# Reading a nanobody interface on a DUF6176 family protein

The target is a DUF6176 family protein from Halorubellus, and the binder is a nanobody. Every structure and every verdict on binding below is computed; none comes from an experiment.

Target sequence: MTEVQLARCEVRSGKEDRIRDWYETLANDRFSETAASLVSEGTLTESAFLQQNEGGASYLYVLMEWTDSDDAPPSADETLAIVEEHHDVLAETLVGEDWEELEPLGHMVNPER

Starting binder: QVKLQESGGGLVQPGESLTLSCAVSVRTFSYIDLGWYRQAPGKQREMVASITSGGSTNYLDSVKGRFTVSRDNTKNTVKLQMNSLKPEDTAIYYCNAILGAFSFELDYWGQGTQVTVSS

A model of the two together, with the target as the first chain:
């Protein structure tokens, strides 16, 4: 059975399009690099959502799904370039990178997937 | 949610040893970076020892050679072996777990266990 975590962070005013463009890059043009990082972390999925409120702060929400395997492969000793670039973009676009975890209430997985 | 529970603290004499243990409730334990921090009264919390998911360790200079951090991925525990204890090691010791994702990191802390080294 898999495990999920949901966290959010405030987006700096005016950086919403930068985040949209970057996540599109991660999911499309540079997906093979993104996927390599997820494999090394034991991550099954990572999904990102932007909440842009009328007259208020924007938030980036990230939901990740972890494998429940105890036999994780060893992490690579090398830091992938995409990881460093991603965190550079997050430092540019997020307020303090102060992630707030949301409380998980339930994780209902279709047994046929 | 990740929950941490420390044990093994107590009152000891200088030169004696203690083993701290921390139980970590998470299914993804093998992917978690772990550490021990301490805080003496009136001082800032400081890192004492850390151990990554890959088993790499790092130590505060003043405890190198005396303290050893280890992890048991089958029991979901991290331990701190503290040898040759000194009065300056007196502090509340906290277990720390870092859950790292591609986009975010979350820090989890135990409630702490008191270590007191007296003459």
């Amino acid at each position: 059975m898999t495990e999920v975590q949901l966290a959010r962070c405030e987006v700096r005013s005016g950086k919403e399009d930068r985040i949209r463009d970057w996540y599109e890059t991660l999911a499309n043009d540079r997906f093979s690099e993104t996927a390599a990082s997820l494999v090394s972390e034991g991550t099954l999925t990572e999904s990102a959502f932007l909440q842009q409120n009328e007259g208020g702060a924007s938030y980036l929400y990230v939901l990740m799904e972890w494998t429940d395997s105890d036999d994780a492969p060893p992490s690579a000793d090398e830091t992938l370039a995409i990881v460093e670039e991603h965190h550079d973009v997050l430092a540019e676009t997020l307020v303090g990178e102060d992630w707030e975890e949301l409380e998980p209430l339930g994780h209902m997985v279709n047994p046929e997937r | 949610q990740v929950k941490l529970q420390e044990s093994g603290g107590g009152l000891v004499q200088p030169g004696e040893s203690l083993t701290l243990s921390c139980a970590v409730s998470v299914r993804t334990f093998s992917y978690i970076d772990l550490g021990w921090y301490r805080q003496a009264p009136g001082k800032q919390r400081e890192m004492v020892a850390s151990i990554t998911s890959g088993g790499s360790t790092n130590y505060l200079d003043s405890v190198k050679g005396r303290f050893t951090v280890s992890r048991d991925n089958t029991k979901n525990t991290v331990k701190l072996q503290m040898n040759s204890l000194k009065p300056e090691d007196t502090a509340i010791y906290y277990c720390n777990a870092i859950l790292g994702a591609f986009s975010f990191e979350l820090d989890y802390w135990g409630q702490g266990t008191q270590v007191t080294v007296s003459s």

Residues are numbered straight along each chain, so the nanobody numbers follow no antibody scheme. Each candidate is built on the template, the best design so far, and replaces it only if it is expected to bind more strongly.

## The site

The site mixes greasy and polar surface. The target's L26, L38, I82 and V83 lie near its acidic E46, while W66, M64, V62 and W99 offer broad nonpolar contact. Acidic residues, including E41, D68, D77 and E101, are scattered around them.

In the starting binder, CDR3 does most of the work. F102 sits among the target's L26, T34, S37, L38, I82, V83 and H86. Its neighbor S103 hydrogen bonds to the target's Y23, E46 and H86. In CDR1, Y31 rests against the target's E41, G42, W66 and T67.

## L99Q, F104V and E105D

What happens when two large nonpolar CDR3 residues change and a nearby acid gets shorter? In the starting binder, L99 touches the target's Q5 and W66, F104 lies against A7, V62, M64 and W99, and E105 only comes near W99.

The candidate is expected to be a stronger binder and becomes the template. Q99 keeps W66, V104 keeps V62, M64 and W99, and D105 has no lasting contact. In CDR1, F29 and S30 gain hydrogen bonds to the target's D70. Valine is smaller but still nonpolar, which probably lets it stay in this greasy patch; the three edits cannot be ranked.

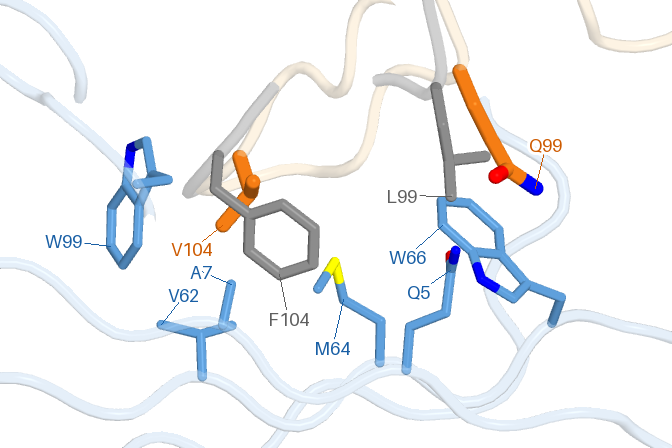
Close-up of L99Q and F104V near the target's Q5, A7, V62, M64, W66 and W99, with the old side chains gray, the new ones orange and the target's residues blue. Dashes in these pictures mark polar contacts in a single prediction; only those that persist from model to model count as bonds in the text.

## F29N, S30G and A101R

Can CDR1 give up a ring and a hydroxyl while CDR3 takes on a positive charge? In the template, the backbone of F29 hydrogen bonds to the target's D70, S30 bonds there through both backbone and side chain, and A101 touches M64 and W66.

This candidate is expected to be a weaker binder, so the template stays. N29 and G30 remain near D70 but lose those bonds, while R101 still lies against M64 and W66. Glycine has no side chain to hydrogen bond with, which may explain part of the loss.

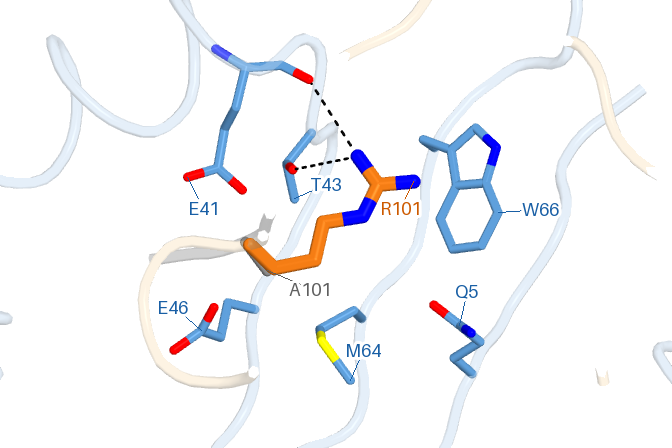
Close-up of A101R near the target's Q5, E41, T43, E46, M64 and W66.

## Y31D, F102Y and S103T

How much do three central residues tolerate small changes? Y31 lies against the target's S40, E41, G42, T67, A72 and P73. F102 fills its mostly nonpolar pocket, and its backbone bonds to E41, E46 and H87. S103 hydrogen bonds to Y23, E46 and H86.

The candidate is expected to be a much weaker binder, and the template is unchanged. The model finds no arrangement it can trust, so there are no new contacts to read. One plausible problem is the hydroxyl that Y102 brings into a largely greasy pocket, but the edits are not separated.

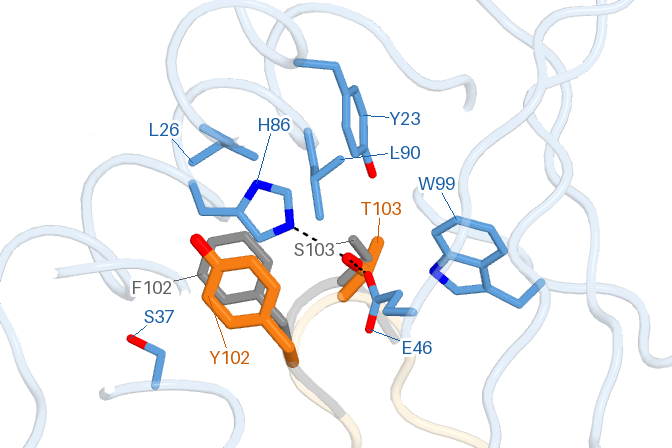
Close-up of F102Y and S103T near the target's Y23, L26, S37, E46, H86, L90 and W99.

## V26L, F29N, S30G and D105T

Does the N29 and G30 pair behave differently in other company? F29 and S30 still hold the target's D70 in the template, while V26 and D105 make no lasting contact.

This candidate is expected to be a stronger binder, and all four edits carry forward. The whole binder shifts on the target. N29 now hydrogen bonds to T43 and rests against M64 and W66, and G30 pairs backbone to backbone with E41. R27 forms a salt bridge with D68, and Y31 gains a hydrogen bond to S40. The new position probably gives polar N29 a partner it lacked before. L26 touches nothing steadily and T105 only nears H87 and W99, so their share is unclear.

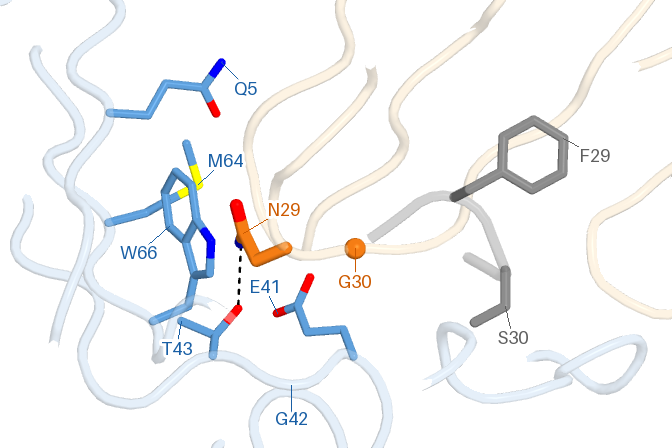
Close-up of F29N and S30G, with the old binder laid onto the new pose, near the target's Q5, E41, G42, T43, M64 and W66.

## N29G, S53D, S56I and Q99L

What if several polar side chains go at once? N29 bonds to the target's T43, S56 to D77 and Q99 to Q5, while S53 sits near P74, S75 and A76.

The candidate is expected to be a weaker binder, and the template holds. G29 is merely close to W66, I56 rests against D77, L99 stays near Q5, and D53 is near S75. R27 also loses its salt bridge with D68. Glycine, isoleucine and leucine have no side-chain group that can hydrogen bond, which likely accounts for the three lost bonds.

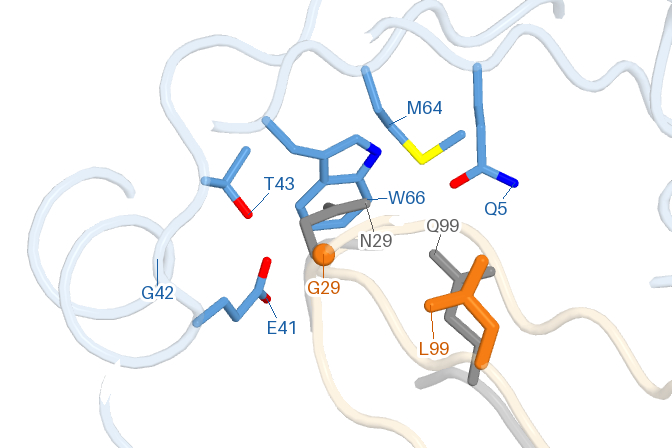
Close-up of N29G and Q99L near the target's Q5, E41, G42, T43, M64 and W66.

## R27K, S53V, S103W and Y108L

Is there room for a large ring at position 103? In the template, S103 hydrogen bonds to the target's Y23, E46 and H86. R27 pairs with D68 and D70, Y108 bonds to Q5 and E101, and S53 lies near P74, S75 and A76.

The candidate is expected to be a much weaker binder, so the template remains. No reliable placement emerges. Tryptophan is far bulkier than serine and may not fit there, though the other three edits could also contribute.

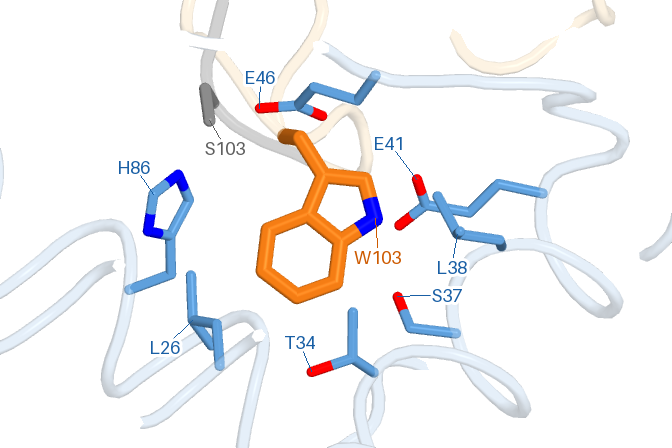
Close-up of S103W near the target's L26, T34, S37, L38, E41, E46 and H86.

## A101R

What does arginine do at 101 when it arrives alone, in the shifted pose? The A101 it replaces is close to the target's E41, M64 and H87 without gripping any of them.

This candidate is expected to be a stronger binder and becomes the template. R101 hydrogen bonds to Q5 and lies against E41 and M64, while the backbone of S103 gains a bond to W99. Some contacts go: Q99 releases Q5, and L106 releases E101. Arginine's length and its positive charge beside acidic E41 probably help. The same edit appeared earlier in a weaker candidate, but with other edits and in the earlier pose.

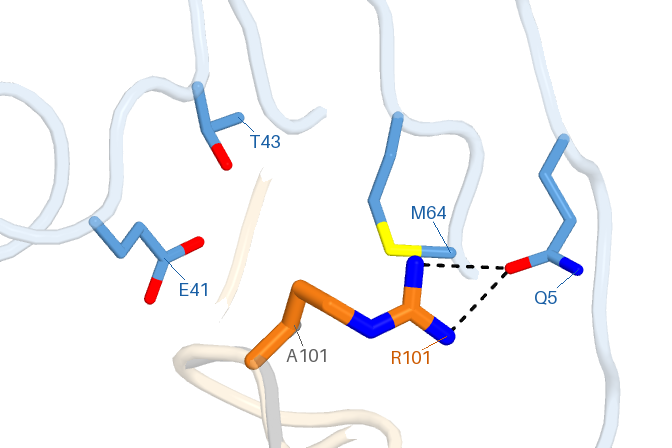
Close-up of A101R near the target's Q5, E41, T43 and M64.

## Q99L

Does Q99 matter now that it has no lasting contact with the target? Here leucine replaces it and nothing else changes.

The candidate is expected to be a much weaker binder, and the template stays. L99 merely approaches Q5, yet the effects reach CDR1: N29 loses T43 and W66, and G30 loses E41. R101 and L26 move onto W66 instead. The contacts show this rearrangement but not what drives it.

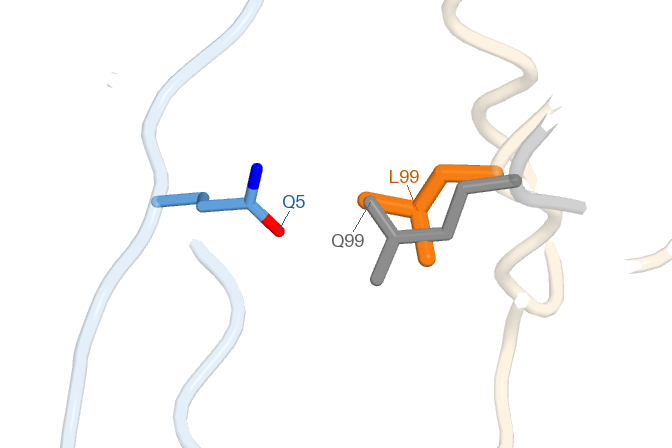
Close-up of Q99L near the target's Q5.

## S56I

Can an exposed CDR2 serine become a bulky nonpolar residue? In the template, S56 lies near the target's D77 without a firm contact.

The candidate is expected to be about as strong a binder as the template, which is kept. I56 makes no steady contact. Since S56 had little hold on the target, there was probably little to lose.

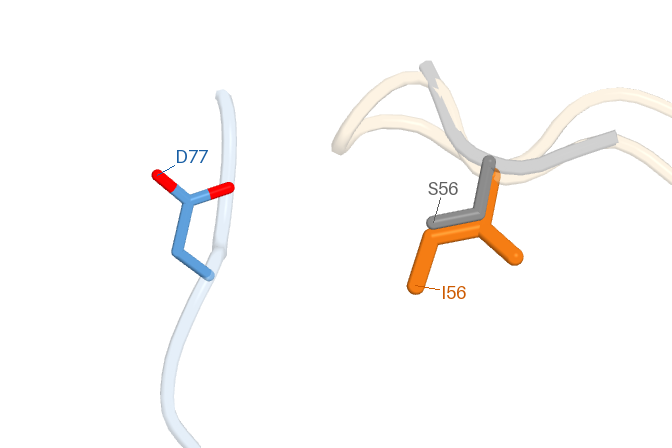
Close-up of S56I near the target's D77.

## G54N, F102H, S103D and V104M

Can the middle of CDR3 be rebuilt in one step? The backbone of G54 bonds to the target's D77. F102 fills its pocket, S103 bonds to Y23, E46 and H86, and V104 covers A7, V62, M64 and W99.

This is expected to be a much weaker binder, and the template is untouched. H102 keeps S37 and V83 but leaves L26, L38 and I82. D103 retains H86 but loses its bonds to Y23 and E46, M104 drops M64, and N54 touches nothing steadily. Placing negative D103 close to negative E46 is a likely source of trouble.

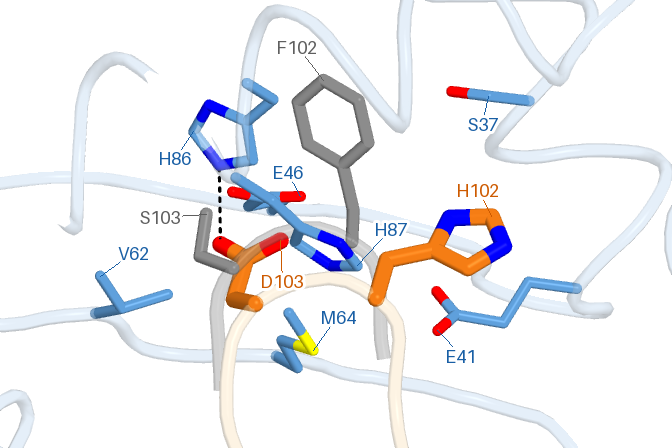
Close-up of F102H and S103D near the target's S37, E41, E46, V62, M64, H86 and H87.

## Y31F, S53G, G55I and L106A

What is the tyrosine's hydroxyl worth? Y31 hydrogen bonds to the side chain and backbone of the target's S40 and rests against E41, P74 and A76. S53 bonds to the backbone of A76, G55 is near D77, and L106 touches W99.

The candidate is expected to be a much weaker binder, leaving the template in place. The model offers no dependable pose. Phenylalanine keeps the ring but cannot make the bonds to S40, a probable cost that is mixed here with three others.

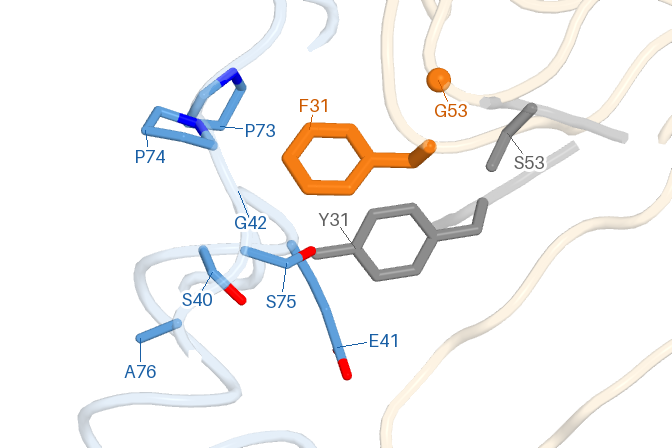
Close-up of Y31F and S53G near the target's S40, E41, G42, P73, P74, S75 and A76.

## N29G, Y31K, S53D and G54D

Would charged side chains suit CDR1 and CDR2? N29 holds the target's T43 and W66, Y31 holds S40, S53 bonds to A76, and the backbone of G54 bonds to D77.

The candidate is expected to be a weaker binder, so the template carries on. K31 and D53 have no lasting contact, G29 only nears E41 and W66, and D54 only nears S75. R101 turns from E41 toward T43 and W66. Lysine has no ring to replace the tyrosine's, which may be why position 31 lets go.

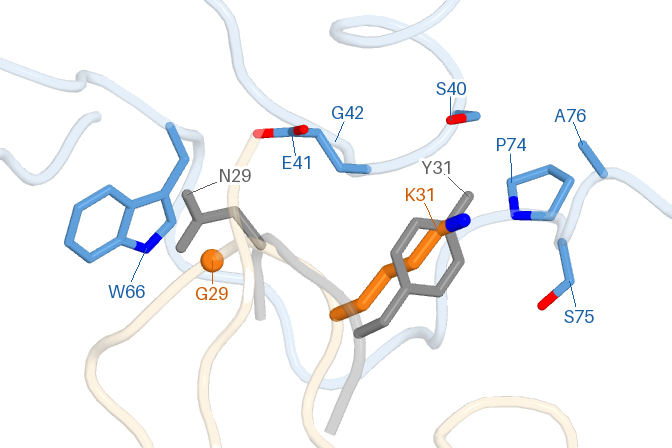
Close-up of N29G and Y31K near the target's S40, E41, G42, W66, P74, S75 and A76.

## S103T, V104S and Y108H

How do 103 and 104 respond to gentler changes in size and polarity? S103 makes its hydrogen bonds to the target's Y23, E46 and H86, V104 lies on A7, V62, M64 and W99, and Y108 bonds to Q5.

The candidate is expected to be a much weaker binder, and the template survives. Again no trustworthy pose appears. Serine at 104 offers less nonpolar surface to a greasy patch, a likely but unisolated cause.

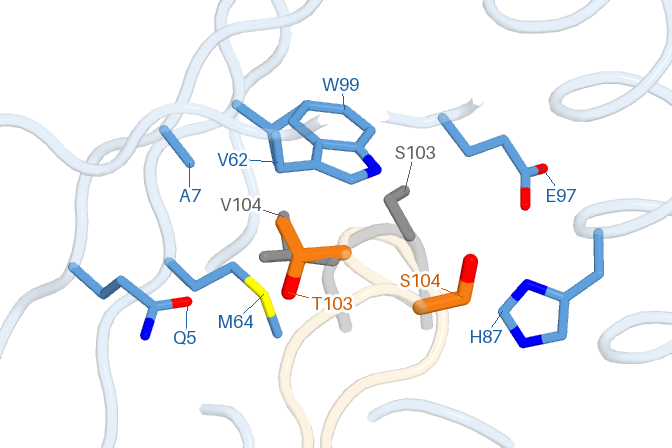
Close-up of S103T and V104S near the target's Q5, A7, V62, M64, H87, E97 and W99.

## Y31T, T52K, S53Y and S56N

Can CDR2 take over if position 31 shrinks? Y31 holds the target's S40, T52 hydrogen bonds to D77, S53 bonds to the backbone of A76, and S56 is near D77.

The candidate is expected to be a weaker binder, and the template does not change. T31, K52 and N56 all lack steady contacts, and Y53 is only near S75. Threonine is probably too small to cover what the tyrosine reached.

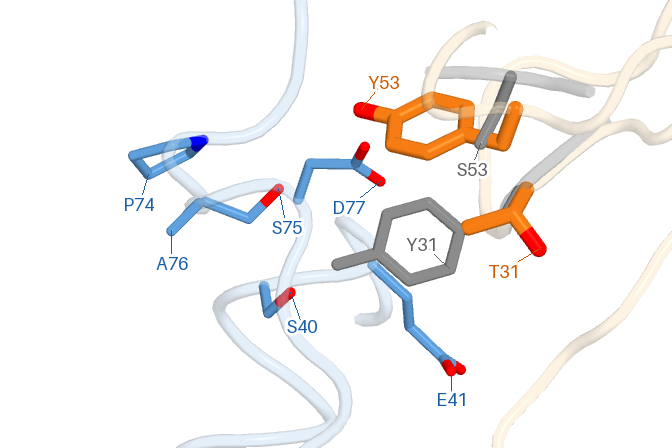
Close-up of Y31T and S53Y near the target's S40, E41, P74, S75, A76 and D77.

## N29A, S103T and L106Y

Does threonine at 103 fare differently beside these partners? N29 bonds to the target's T43 and touches W66, S103 bonds to Y23, E46 and H86, and L106 rests on W99.

The candidate is expected to be a much weaker binder, and the template stands. T103 keeps E46 and H86 but loses Y23, A29 keeps only W66, and Y106 trades W99 for Q5 and E101. Y31 also loses its bonds to S40. Threonine's extra methyl group may crowd the space around 103.

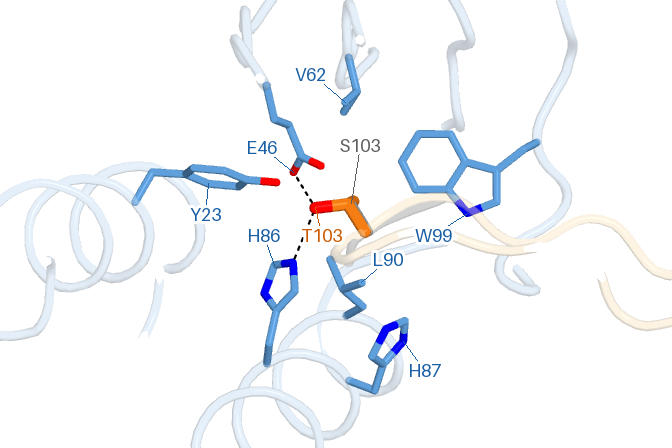
Close-up of S103T near the target's Y23, E46, V62, H86, H87, L90 and W99.

## Y31F, G54K, S103R and L106Q

Could a positive charge at 103 exploit the target's E46? S103 already hydrogen bonds there, Y31 holds S40, the backbone of G54 bonds to D77, and L106 touches W99.

The candidate is expected to be a much weaker binder, and the template is retained. No credible pose results. Arginine's charge should suit E46, so its size is the likelier difficulty, although the other edits blur the picture.

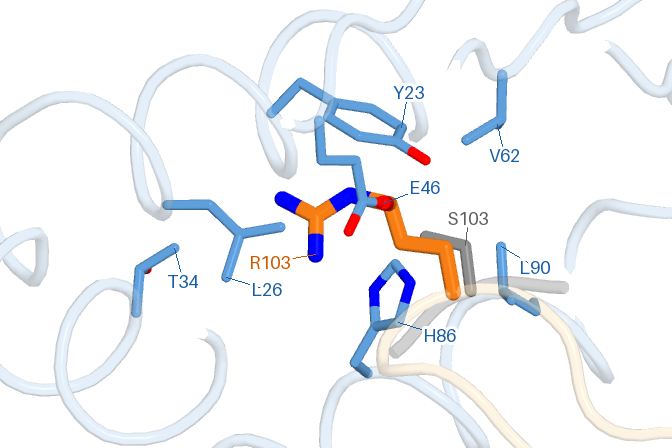
Close-up of S103R near the target's Y23, L26, T34, E46, V62, H86 and L90.

## The best design

The best design is the template set by A101R. It differs from the starting binder by V26L, F29N, S30G, L99Q, A101R, F104V and E105T, and is expected to be a much stronger binder.

Best binder: QVKLQESGGGLVQPGESLTLSCAVSLRTNGYIDLGWYRQAPGKQREMVASITSGGSTNYLDSVKGRFTVSRDNTKNTVKLQMNSLKPEDTAIYYCNAIQGRFSVTLDYWGQGTQVTVSS

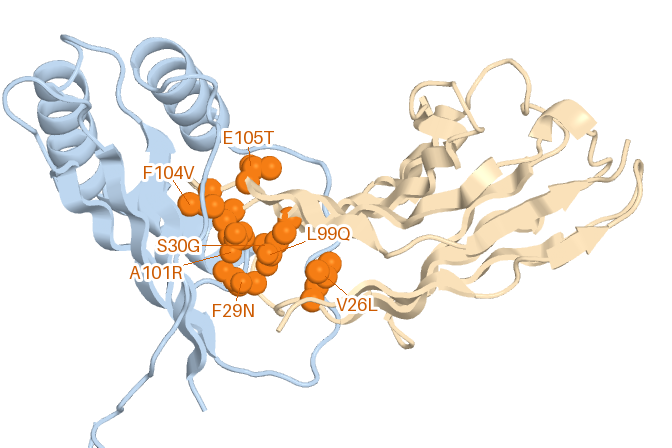
The whole final complex, with the target pale blue, the binder pale orange and the side chains that differ from the start shown as orange spheres.

## What this target wants from a binder

The predictions favor a CDR3 centered on F102, a nonpolar ring for the pocket lined by the target's L26, L38, I82 and V83. Tyrosine and histidine there both appear in much weaker candidates, though never alone. Beside it, 103 calls for a small polar residue. Serine reaches Y23, E46 and H86, while threonine, aspartate, arginine and tryptophan all come with large predicted losses, again in company. Position 104 favors a compact nonpolar side chain such as valine against V62, M64 and W99.

Two lessons rest on single edits. Arginine at 101 helps in the shifted pose, reaching Q5 and lying beside E41. Glutamine at 99 should not become leucine, even though it barely engages the target itself.

In CDR1, Y31 appears to need both ring and hydroxyl: aspartate, phenylalanine, lysine and threonine all accompany weaker predictions. N29 suits T43 and W66, but only in the shifted pose, where G30 also pairs with E41. In CDR2, small residues at 52 to 54 meet S75, A76 and D77, and the larger or charged replacements tried there never accompany a gain. Position 56 looks more forgiving, since isoleucine alone changes little.

What to avoid, then, is bulk or negative charge at 103, polar groups in the F102 pocket, and the loss of Y31's contacts with S40. Where edits came together, these remain working guesses, best tested one change at a time.